The target is the RNA polymerase sigma-24 subunit, ECF subfamily, from Actinomycetes.

Target sequence: MRVPGVEQERKEFADFYQRCRDNCLRAVLAATGDRALAEDLVAEAFARAWASWRKVSRHPAPAAWVVRTALNVRVSWWRRRRREIALDGHDLPRLDDDVRDVDQAMLAAIRRLPKRQREVIVLRVWLDLDTNTVADELGISPRTVAVHLSRATAALRAQFVPVTS

Starting antibody Fv, numbered sequentially along each chain: VH: QVQLVESGPEMRKPGESLKISCKTSGYNFRSYYIAWVRQLPGKGLQWMGIIDHDGSDIRYHPSVQGHVTMSTDSSLTTAYLQWSSLKASDTGIYYCARFEGVGAFGMGFDSWGQGTLVTVSS VL: DIQLTQSPDSLAVSLGERATINCKSSQSLLQSDTKLDNLAWYQHKSGQPPKLLFFWAFFRRSGVSDRFSGSGSGTDFTLTIDNLQAEDVALYYCQHVGRYTSNFGQGTKLEIK

Predicted starting complex, target first:
């Protein structure tokens, strides 16, 4: 039986957030291609991580849990996304709207991938998780992860093949 | 608007010390490594090493290990390259660049400083 | 340690024609699980810092003209510049972009014939 104080758990979570927030944000940004949306999704995912901190802190890859959670929350946020697109951004404050940390061609190319291929490549490349860890997080086999990685790379290559005679 | 601004040109004699800087702005300093790349007279680009944002992961090219020291100051979003004892053969242009060092899947050096000319002569 | 050898060391190509620059690695740069190659290409013009053109061997960075293409995998890589323009005169470098080392090729000087 553990007797952790709320202050101890809050310290552990704060340390986790500080270590992982930027990497999680980069991964979600790569998958979504929209910085404002990615920040919202990551903030929500960390809030959910705090609500379940006892479970998340024992997860073998807590950062992967956060990124996966952020990507899954995206569906439940679709109404906000449509409203933001319609507003043209004039009425929405942007704290850092000129930050372009990630290549726009890469973001566009990743967005064109099927969802599973996008999830797998984002976790493998941006979080540097091995195939088994990606498989566990997504609830699929390591063989299936390998197939998705191969297909994702092939699809990316096809987008840059020069036109020949 | 990612910027890496290096300190100005330096002239020194062999045996003198030198510390040059690379001030960054327009991105989250904690999200990237800084790489140092030099170009000696008549030579191509030579990677010197990489350092993460808090100095906890530093990798030197063997040709400069023990001769230079890389460091960072996260509060100033600045990286440094330092010699304790310059040699005439250190004359060259020194670039800093940012590098996404996530595992073996690095995506190149996407933003560079303007270069610092270091001249070491008697 | 991974060594990169570019060929040719220099070339001159007429405006509007195709320039081809090769890069050979001493070891495979292919990641077996992702099938991505850890190879980048740079353009270095006099008086300017190097400019990243490609990563993963084939992935053209935003803002790079589609006249440029990158190809190859494993140990052999190619940078191709179609419809050569005067502004393309520069030194070109390949680079292994690894976790432990990030060595450059020796460079290829491209000139207008």
């Amino acid at each position: 039986m553990r007797v952790p104080g709320v202050e101890q758990e809050r310290k552990e979570f704060a340390d986790f957030y500080q270590r992982c927030r930027d990497n999680c944000l980069r991964a979600v940004l790569a998958a979504t291609g929209d910085r404002a949306l990615a920040e919202d999704l990551v903030a929500e995912a960390f809030a959910r991580a705090w609500a379940s901190w006892r479970k998340v802190s024992r997860h073998p890859a807590p950062a992967a849990w956060v990124v996966r959670t952020a990507l899954n929350v995206r569906v439940s946020w679709w109404r906000r996304r449509r409203r933001e697109i319609a507003l043209d951004g004039h009425d929405l404050p942007r704290l850092d709207d000129d930050v372009r940390d990630v290549d726009q061609a890469m973001l566009a190319a990743i967005r064109r991938l099927p969802k599973r291929q996008r999830e797998v490549i984002v976790l493998r490349v941006w979080l540097d998780l091995d195939t088994n860890t990606v498989a566990d997080e997504l609830g699929i086999s390591p063989r299936t992860v390998a197939v998705h990685l191969s297909r994702a790379t092939a699809a990316l290559r096809a987008q840059f093949v020069p036109v020949t005679s | 608007q990612v910027q890496l601004v290096e300190s100005g040109p330096e002239m020194r004699k062999p045996g003198e010390s030198l510390k040059i800087s690379c001030k960054t702005s327009g991105y989250n300093f904690r999200s990237y490594y800084i790489a140092w790349v030099r170009q000696l007279p008549g030579k191509g680009l030579q990677w010197m090493g990489i350092i993460d944002h808090d100095g906890s992961d530093i990798r030197y090219h063997p040709s400069v290990q023990g001769h230079v020291t890389m460091s960072t100051d996260s509060s100033l979003t600045t990286a440094y390259l330092q010699w304790s004892s310059l040699k005439a053969s250190d004359t060259g242009i020194y670039y800093c660049a940012r590098f996404e060092g996530v595992g073996a899947f690095g995506m190149g050096f996407d933003s560079w400083g303007q270069g610092t000319l270091v001249t070491v002569s008697s | 340690d991974i060594q990169l050898t570019q060929s040719p060391d220099s070339l001159a190509v007429s405006l509007g024609e195709r320039a081809t620059i090769n890069c050979k690695s001493s070891q495979s740069l292919l990641q077996s699980d992702t099938k991505l190659d850890n190879l980048a290409w740079y353009q270095h013009k006099s008086g300017q810092p190097p400019k990243l053109l490609f990563f993963w061997a084939f992935f053209r960075r935003s803002g790079v003209s589609d006249r440029f293409s990158g190809s190859g995998s494993g140990t052999d890589f190619t940078l191709t510049i179609d419809n050569l323009q005067a502004e393309d005169v520069a030194l070109y470098y390949c680079q292994h972009v690894g976790r432990y080392t990030s060595n450059f090729g020796q460079g290829t000087k491209l000139e207008i014939k």

All structures and binding outcomes here are computed predictions, not experimental measurements.

## Trial 1

Variant light-chain Q31Y+F58W is predicted to be a severely compromised binder. In the starting design, Q31 has no steady contact, while F58 in CDR-L2 lies against target L156, R157 and F160. The variant cannot be placed reliably, so neither substitution can be singled out.

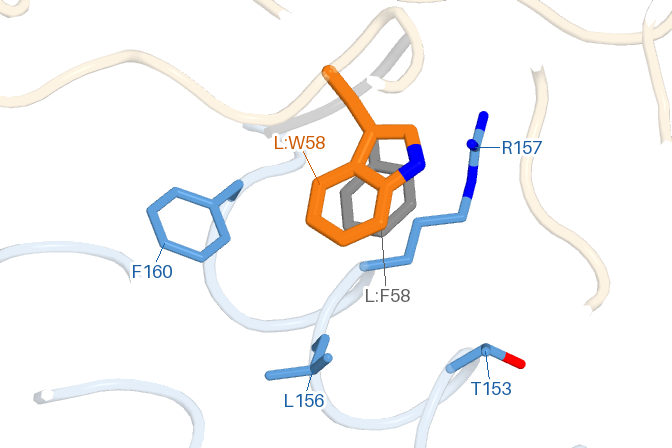
Light-chain F58W by target L156, R157 and F160, with the old side chain gray, the new one orange and the target blue. Dashes in these pictures mark polar contacts in a single prediction; some don't hold up in repeat predictions, and the text doesn't count them.

## Trial 2

With heavy-chain M107K + light-chain K35F, the predicted verdict is improvement. In CDR-H3, position 107 trades packing on target M106 for a salt bridge with D101, although it approaches the like-charged R26. In CDR-L1, F35 keeps lysine's contacts with target S150 and T153, adds A146 and L149, and hydrogen-bonds to R157 through its backbone.

A ring plausibly suits this largely uncharged helix face, but the pose shifts and either substitution could be responsible. This variant becomes the incumbent.

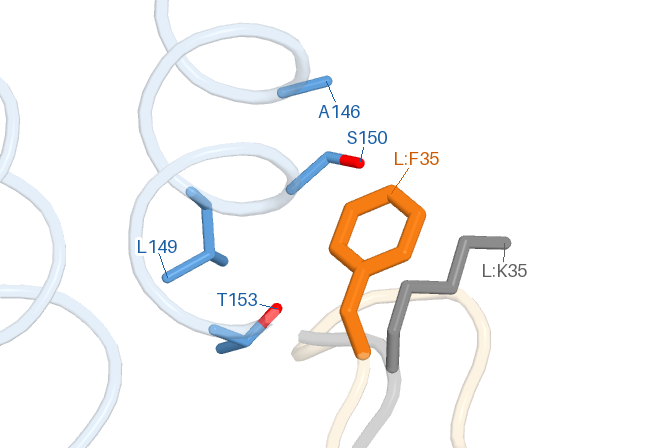
Light-chain K35F by target A146, L149, S150 and T153.

## Trial 3

Predicted engagement by the light-chain D33E+S62K variant is essentially unchanged. D33 forms a salt bridge with target R124, which the longer glutamate only grazes. K62 replaces serine's hydrogen bond to target R100 with packing and hydrogen bonds along the backbone of D98 and R100. Loss and gain may cancel, and the incumbent stays.

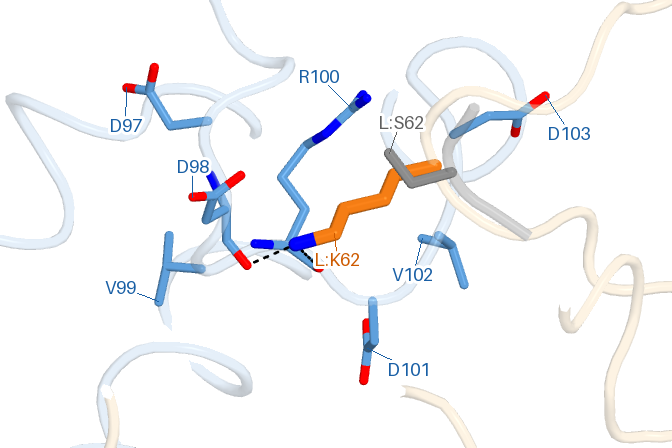
Light-chain S62K by the target loop from D97 to D103.

## Trial 4

Following light-chain D33G+D37W, the modelled complex is far less stable. The aspartates pair with target R124 and R157 respectively, and neither replacement can supply their charge. Losing both salt bridges is a plausible cause, but the variant's placement is too uncertain to confirm it.

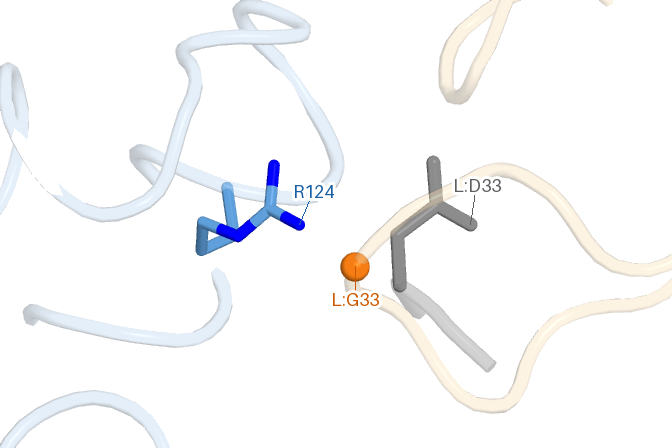
Light-chain D33G by target R124.

## Trial 5

Variant light-chain T34N+F35G is predicted to bind far worse. In the incumbent, T34 rests on target R124, and F35 covers the helix from A146 to T153. Glycine removes that cover and may loosen CDR-L1, though no dependable structure emerges to show this.

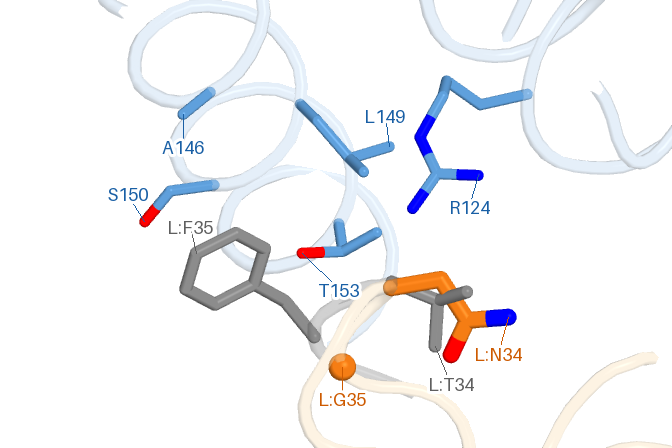
Light-chain T34N+F35G by target R124, L149, S150 and T153.

## Trial 6

If heavy-chain A104P + light-chain F35K is introduced, the expected verdict is severe impairment. A104 only brushes target D128, and K35 gives up the ring on the helix. The variant finds no credible pose. Since the starting design docks with K35, proline's constraint on CDR-H3 is also suspect.

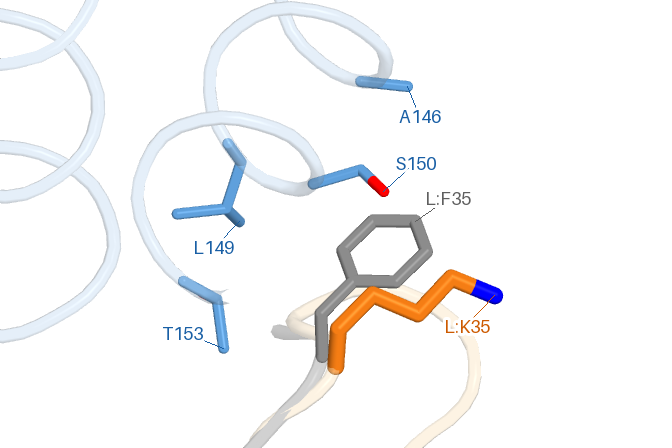
Light-chain F35K by target A146, L149, S150 and T153.

## Trial 7

Predicted engagement by the heavy-chain G26R + light-chain T34A variant intensifies greatly. In CDR-H1, a glycine without steady contacts becomes an arginine paired with D96 in the target's acidic loop. The small A34 leaves target R124 to pack on L149 and hydrogen-bond to T153 through its backbone, while light-chain F35 loses A146 and L149.

Heavy-chain R30 also gains a salt bridge with target D15, and S31 and Y32 gain hydrogen bonds to target Q18 and D22. Both loops apparently seat better, and the pair enters the incumbent.

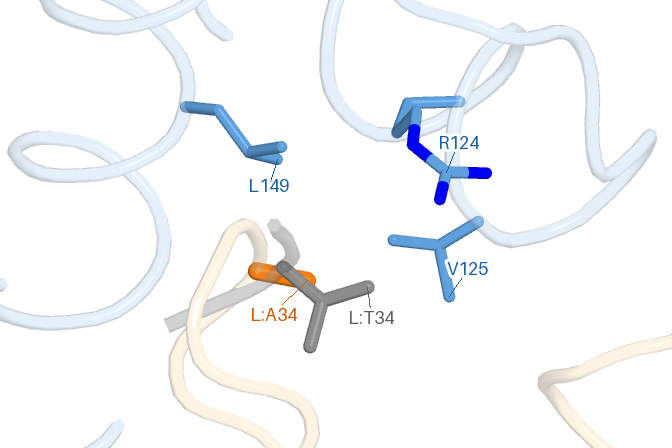
Light-chain T34A by target R124, V125 and L149.

## Trial 8

Following light-chain Q31Y+F58W, now on the updated incumbent, the modelled complex is far less stable. Q31 still lacks steady contacts, while F58 now touches target M106 as well as L156, R157 and F160. Again the variant cannot be placed, leaving the two substitutions' effects unresolved.

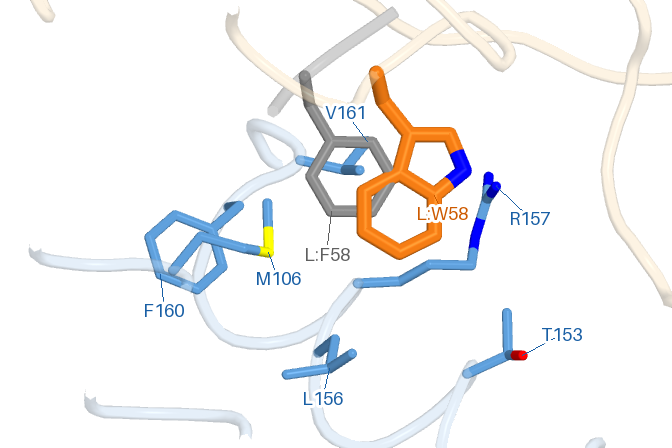
Light-chain F58W by target M106, L156, R157 and F160.

## Trial 9

Variant light-chain D37N+F55Y behaves as a much weaker binder in the prediction. Neutral N37 loses the salt bridge with target R157. Framework position 55 leaves target D101 and V102, hydrogen-bonding to D103 and packing on M106 instead. The pose shifts, and CDR-H1 loses bonds to target D15, Q18 and D22, which may outweigh the new contacts.

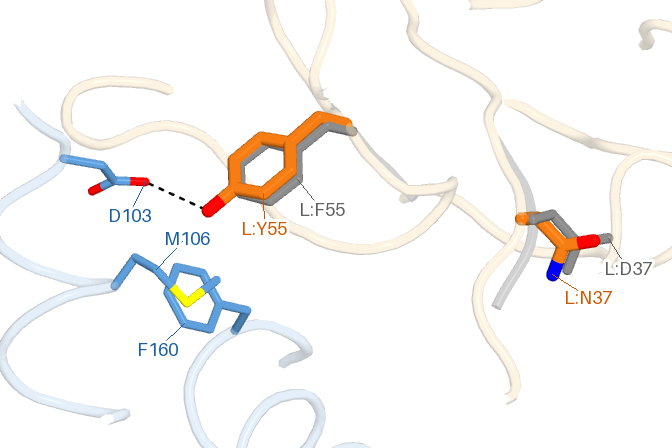
Light-chain D37N+F55Y by target D103, M106 and F160, with the old binder laid onto the new pose.

## Trial 10

With heavy-chain Y32M + light-chain D37R, the predicted verdict is severe impairment. Y32 both packs against and hydrogen-bonds to target D22 and R26, a double role that methionine cannot fill. R37 puts positive charge where aspartate paired with target R157. Either could hurt, and no trustworthy pose is available to separate them.

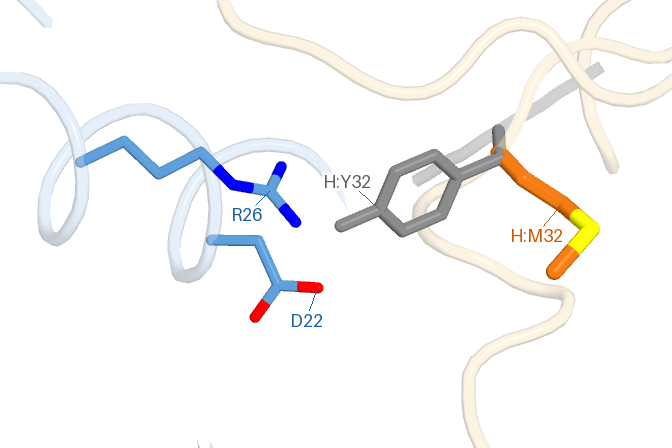
Heavy-chain Y32M by target D22 and R26.

## Trial 11

Predicted engagement by the heavy-chain Y32M + light-chain F58E variant wanes sharply. M32 loses tyrosine's hydrogen bonds and only skims target R26. E58 forms a salt bridge with target R157 and touches V161, but abandons M106, L156 and F160 as the pose shifts. The new charge pair seems poor compensation for two aromatic rings.

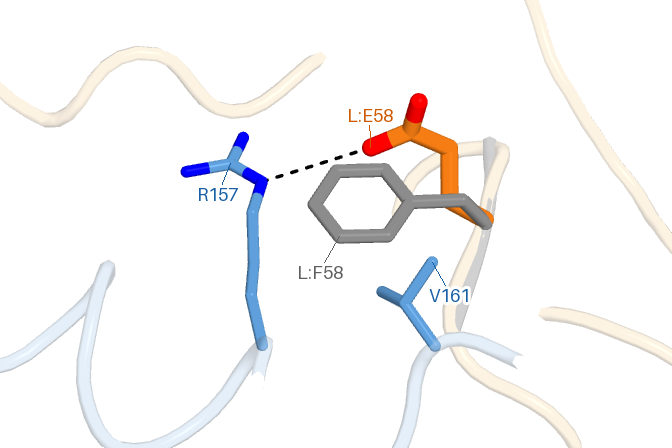
Light-chain F58E by target R157 and V161, with the old binder laid onto the new pose.

## Trial 12

Following light-chain F35W+F58D, the modelled complex is far less stable. W35 retains the backbone hydrogen bond to target R157 but no longer packs on S150 and T153. Like glutamate, D58 pairs with R157 and leaves the hydrophobic patch. The pose shifts and CDR-H1 contacts suffer, a shared pattern suggesting that an acid suits position 58 poorly.

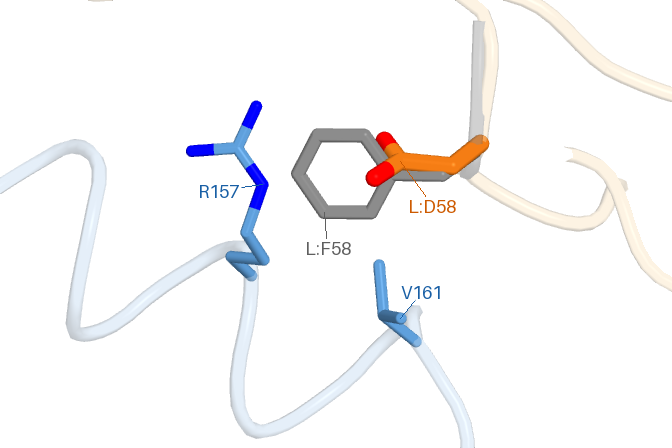
Light-chain F58D by target R157 and V161, with the old binder laid onto the new pose.

## Trial 13

Variant heavy-chain Y32R + light-chain F58R is predicted to be a badly compromised binder. R32 loses tyrosine's bonds and sits near the like-charged target R26. R58 gives up the ring's packing, instead reaching the backbone of target F160 and touching P162. The antibody adopts a different pose, plausibly through both repulsion and lost packing.

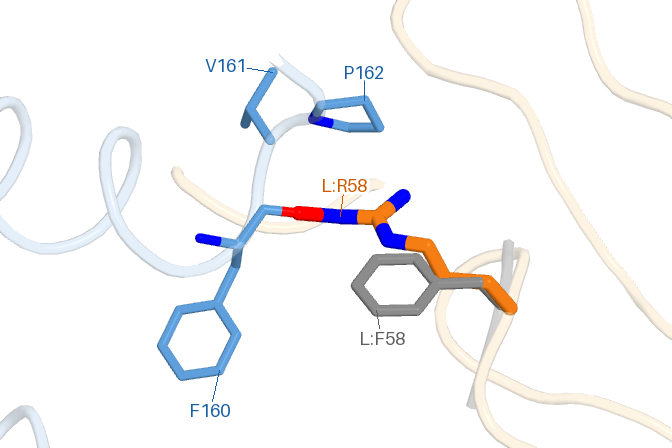
Light-chain F58R by target F160, V161 and P162, with the old binder laid onto the new pose.

## Trial 14

If heavy-chain D110G + light-chain F35M is introduced, the expected verdict is impairment. Position 110 loses only marginal contacts with target R26 and R100, and M35 preserves phenylalanine's contacts with S150, T153 and R157. Light-chain F58 trades target F160 for V161. These modest changes do not clearly explain the decline.

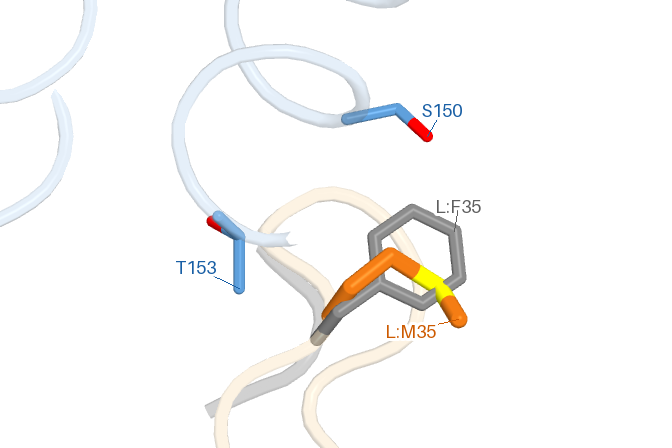
Light-chain F35M by target S150 and T153.

## Trial 15

Predicted engagement by the heavy-chain N28R+R30Y variant falls steeply. R28 converts a hydrogen bond with target D22 into a salt bridge, but approaches the like-charged R21. Y30 still packs on target Q18, losing arginine's hydrogen bond there and its salt bridge with D15. The pose shifts and heavy-chain Y32 loses contacts, suggesting that the CDR-H1 network matters more than one new charge pair.

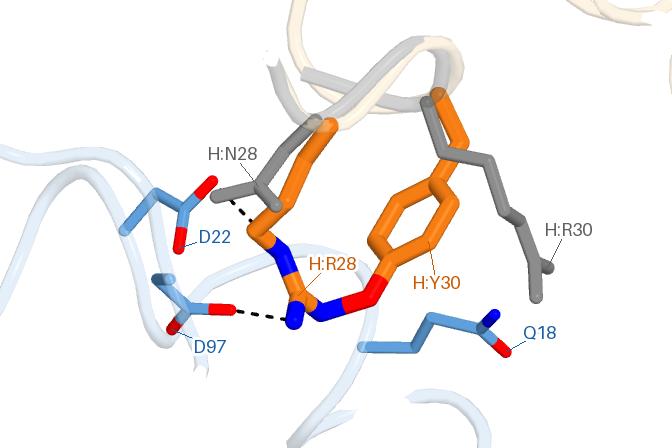
Heavy-chain N28R+R30Y by target Q18, D22 and D97, with the old binder laid onto the new pose.

## Trial 16

Following heavy-chain E100L + light-chain F58W, the modelled complex is more stable. L100 gives up a salt bridge with target R26 but removes a negative charge near D101. W58 keeps all of phenylalanine's partners and adds target V161, although light-chain D37 loses its salt bridge with R157.

Reduced repulsion and broader packing may both contribute, and the pair is kept. Since W58 is accommodated here, Q31Y becomes the likelier culprit in trials 1 and 8, unless W58 depends on L100.

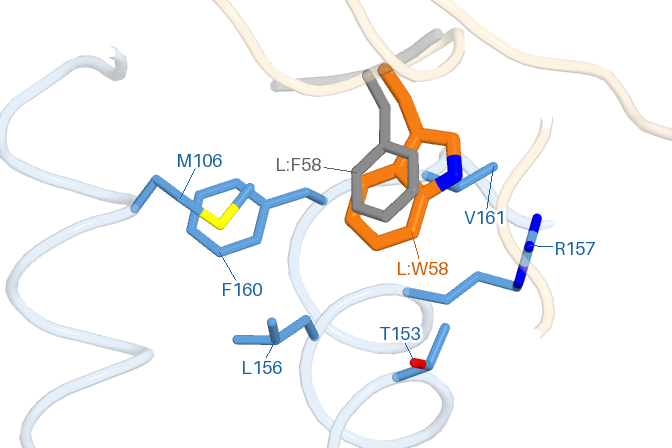
Light-chain F58W by target M106, L156, R157, F160 and V161.

## The resulting design

The best design carries heavy-chain G26R+E100L+M107K and light-chain T34A+K35F+F58W. It is predicted to bind far better than the start, with a confidently modelled interface.

Final sequence: VH: QVQLVESGPEMRKPGESLKISCKTSRYNFRSYYIAWVRQLPGKGLQWMGIIDHDGSDIRYHPSVQGHVTMSTDSSLTTAYLQWSSLKASDTGIYYCARFLGVGAFGKGFDSWGQGTLVTVSS VL: DIQLTQSPDSLAVSLGERATINCKSSQSLLQSDAFLDNLAWYQHKSGQPPKLLFFWAWFRRSGVSDRFSGSGSGTDFTLTIDNLQAEDVALYYCQHVGRYTSNFGQGTKLEIK

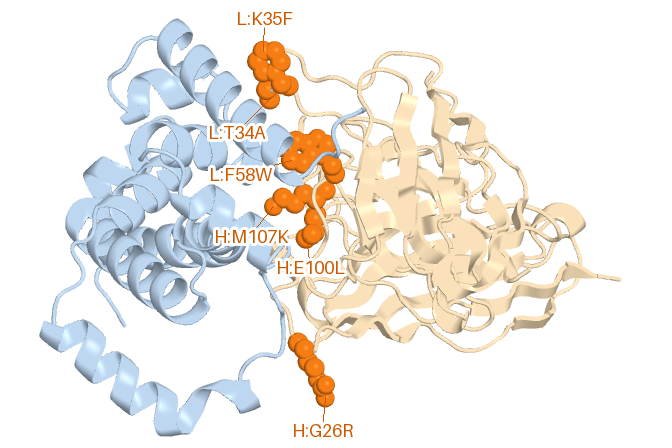
The final complex, with the target pale blue, the binder pale orange and the substituted side chains as orange spheres.

## What the target wants

The predictions favor aromatic side chains on the target's hydrophobic surfaces: light-chain W58 and F59 around target M106 and L156, and light-chain W56 and heavy-chain F105 around target V125. Along the target helix bearing L149 to T153, they favor light-chain A34 and F35.

The target's acidic loop suits basic partners. Heavy-chain K107 and light-chain R61 pair with target D101, heavy-chain R98 with target D97, and light-chain R60 with target D103. Heavy-chain G26R is retained, though its salt bridge is absent from the final model. Elsewhere, the predictions favor light-chain D33 opposite target R124, heavy-chain Y32 against target D22 and R26, and the polar heavy-chain N28, R30 and S31 around target Q18.

They disfavor either charge at light-chain 58, tyrosine at light-chain 31, and replacing heavy-chain Y32 or light-chain F35 or D37. Because every trial combines two substitutions, these preferences remain inferences.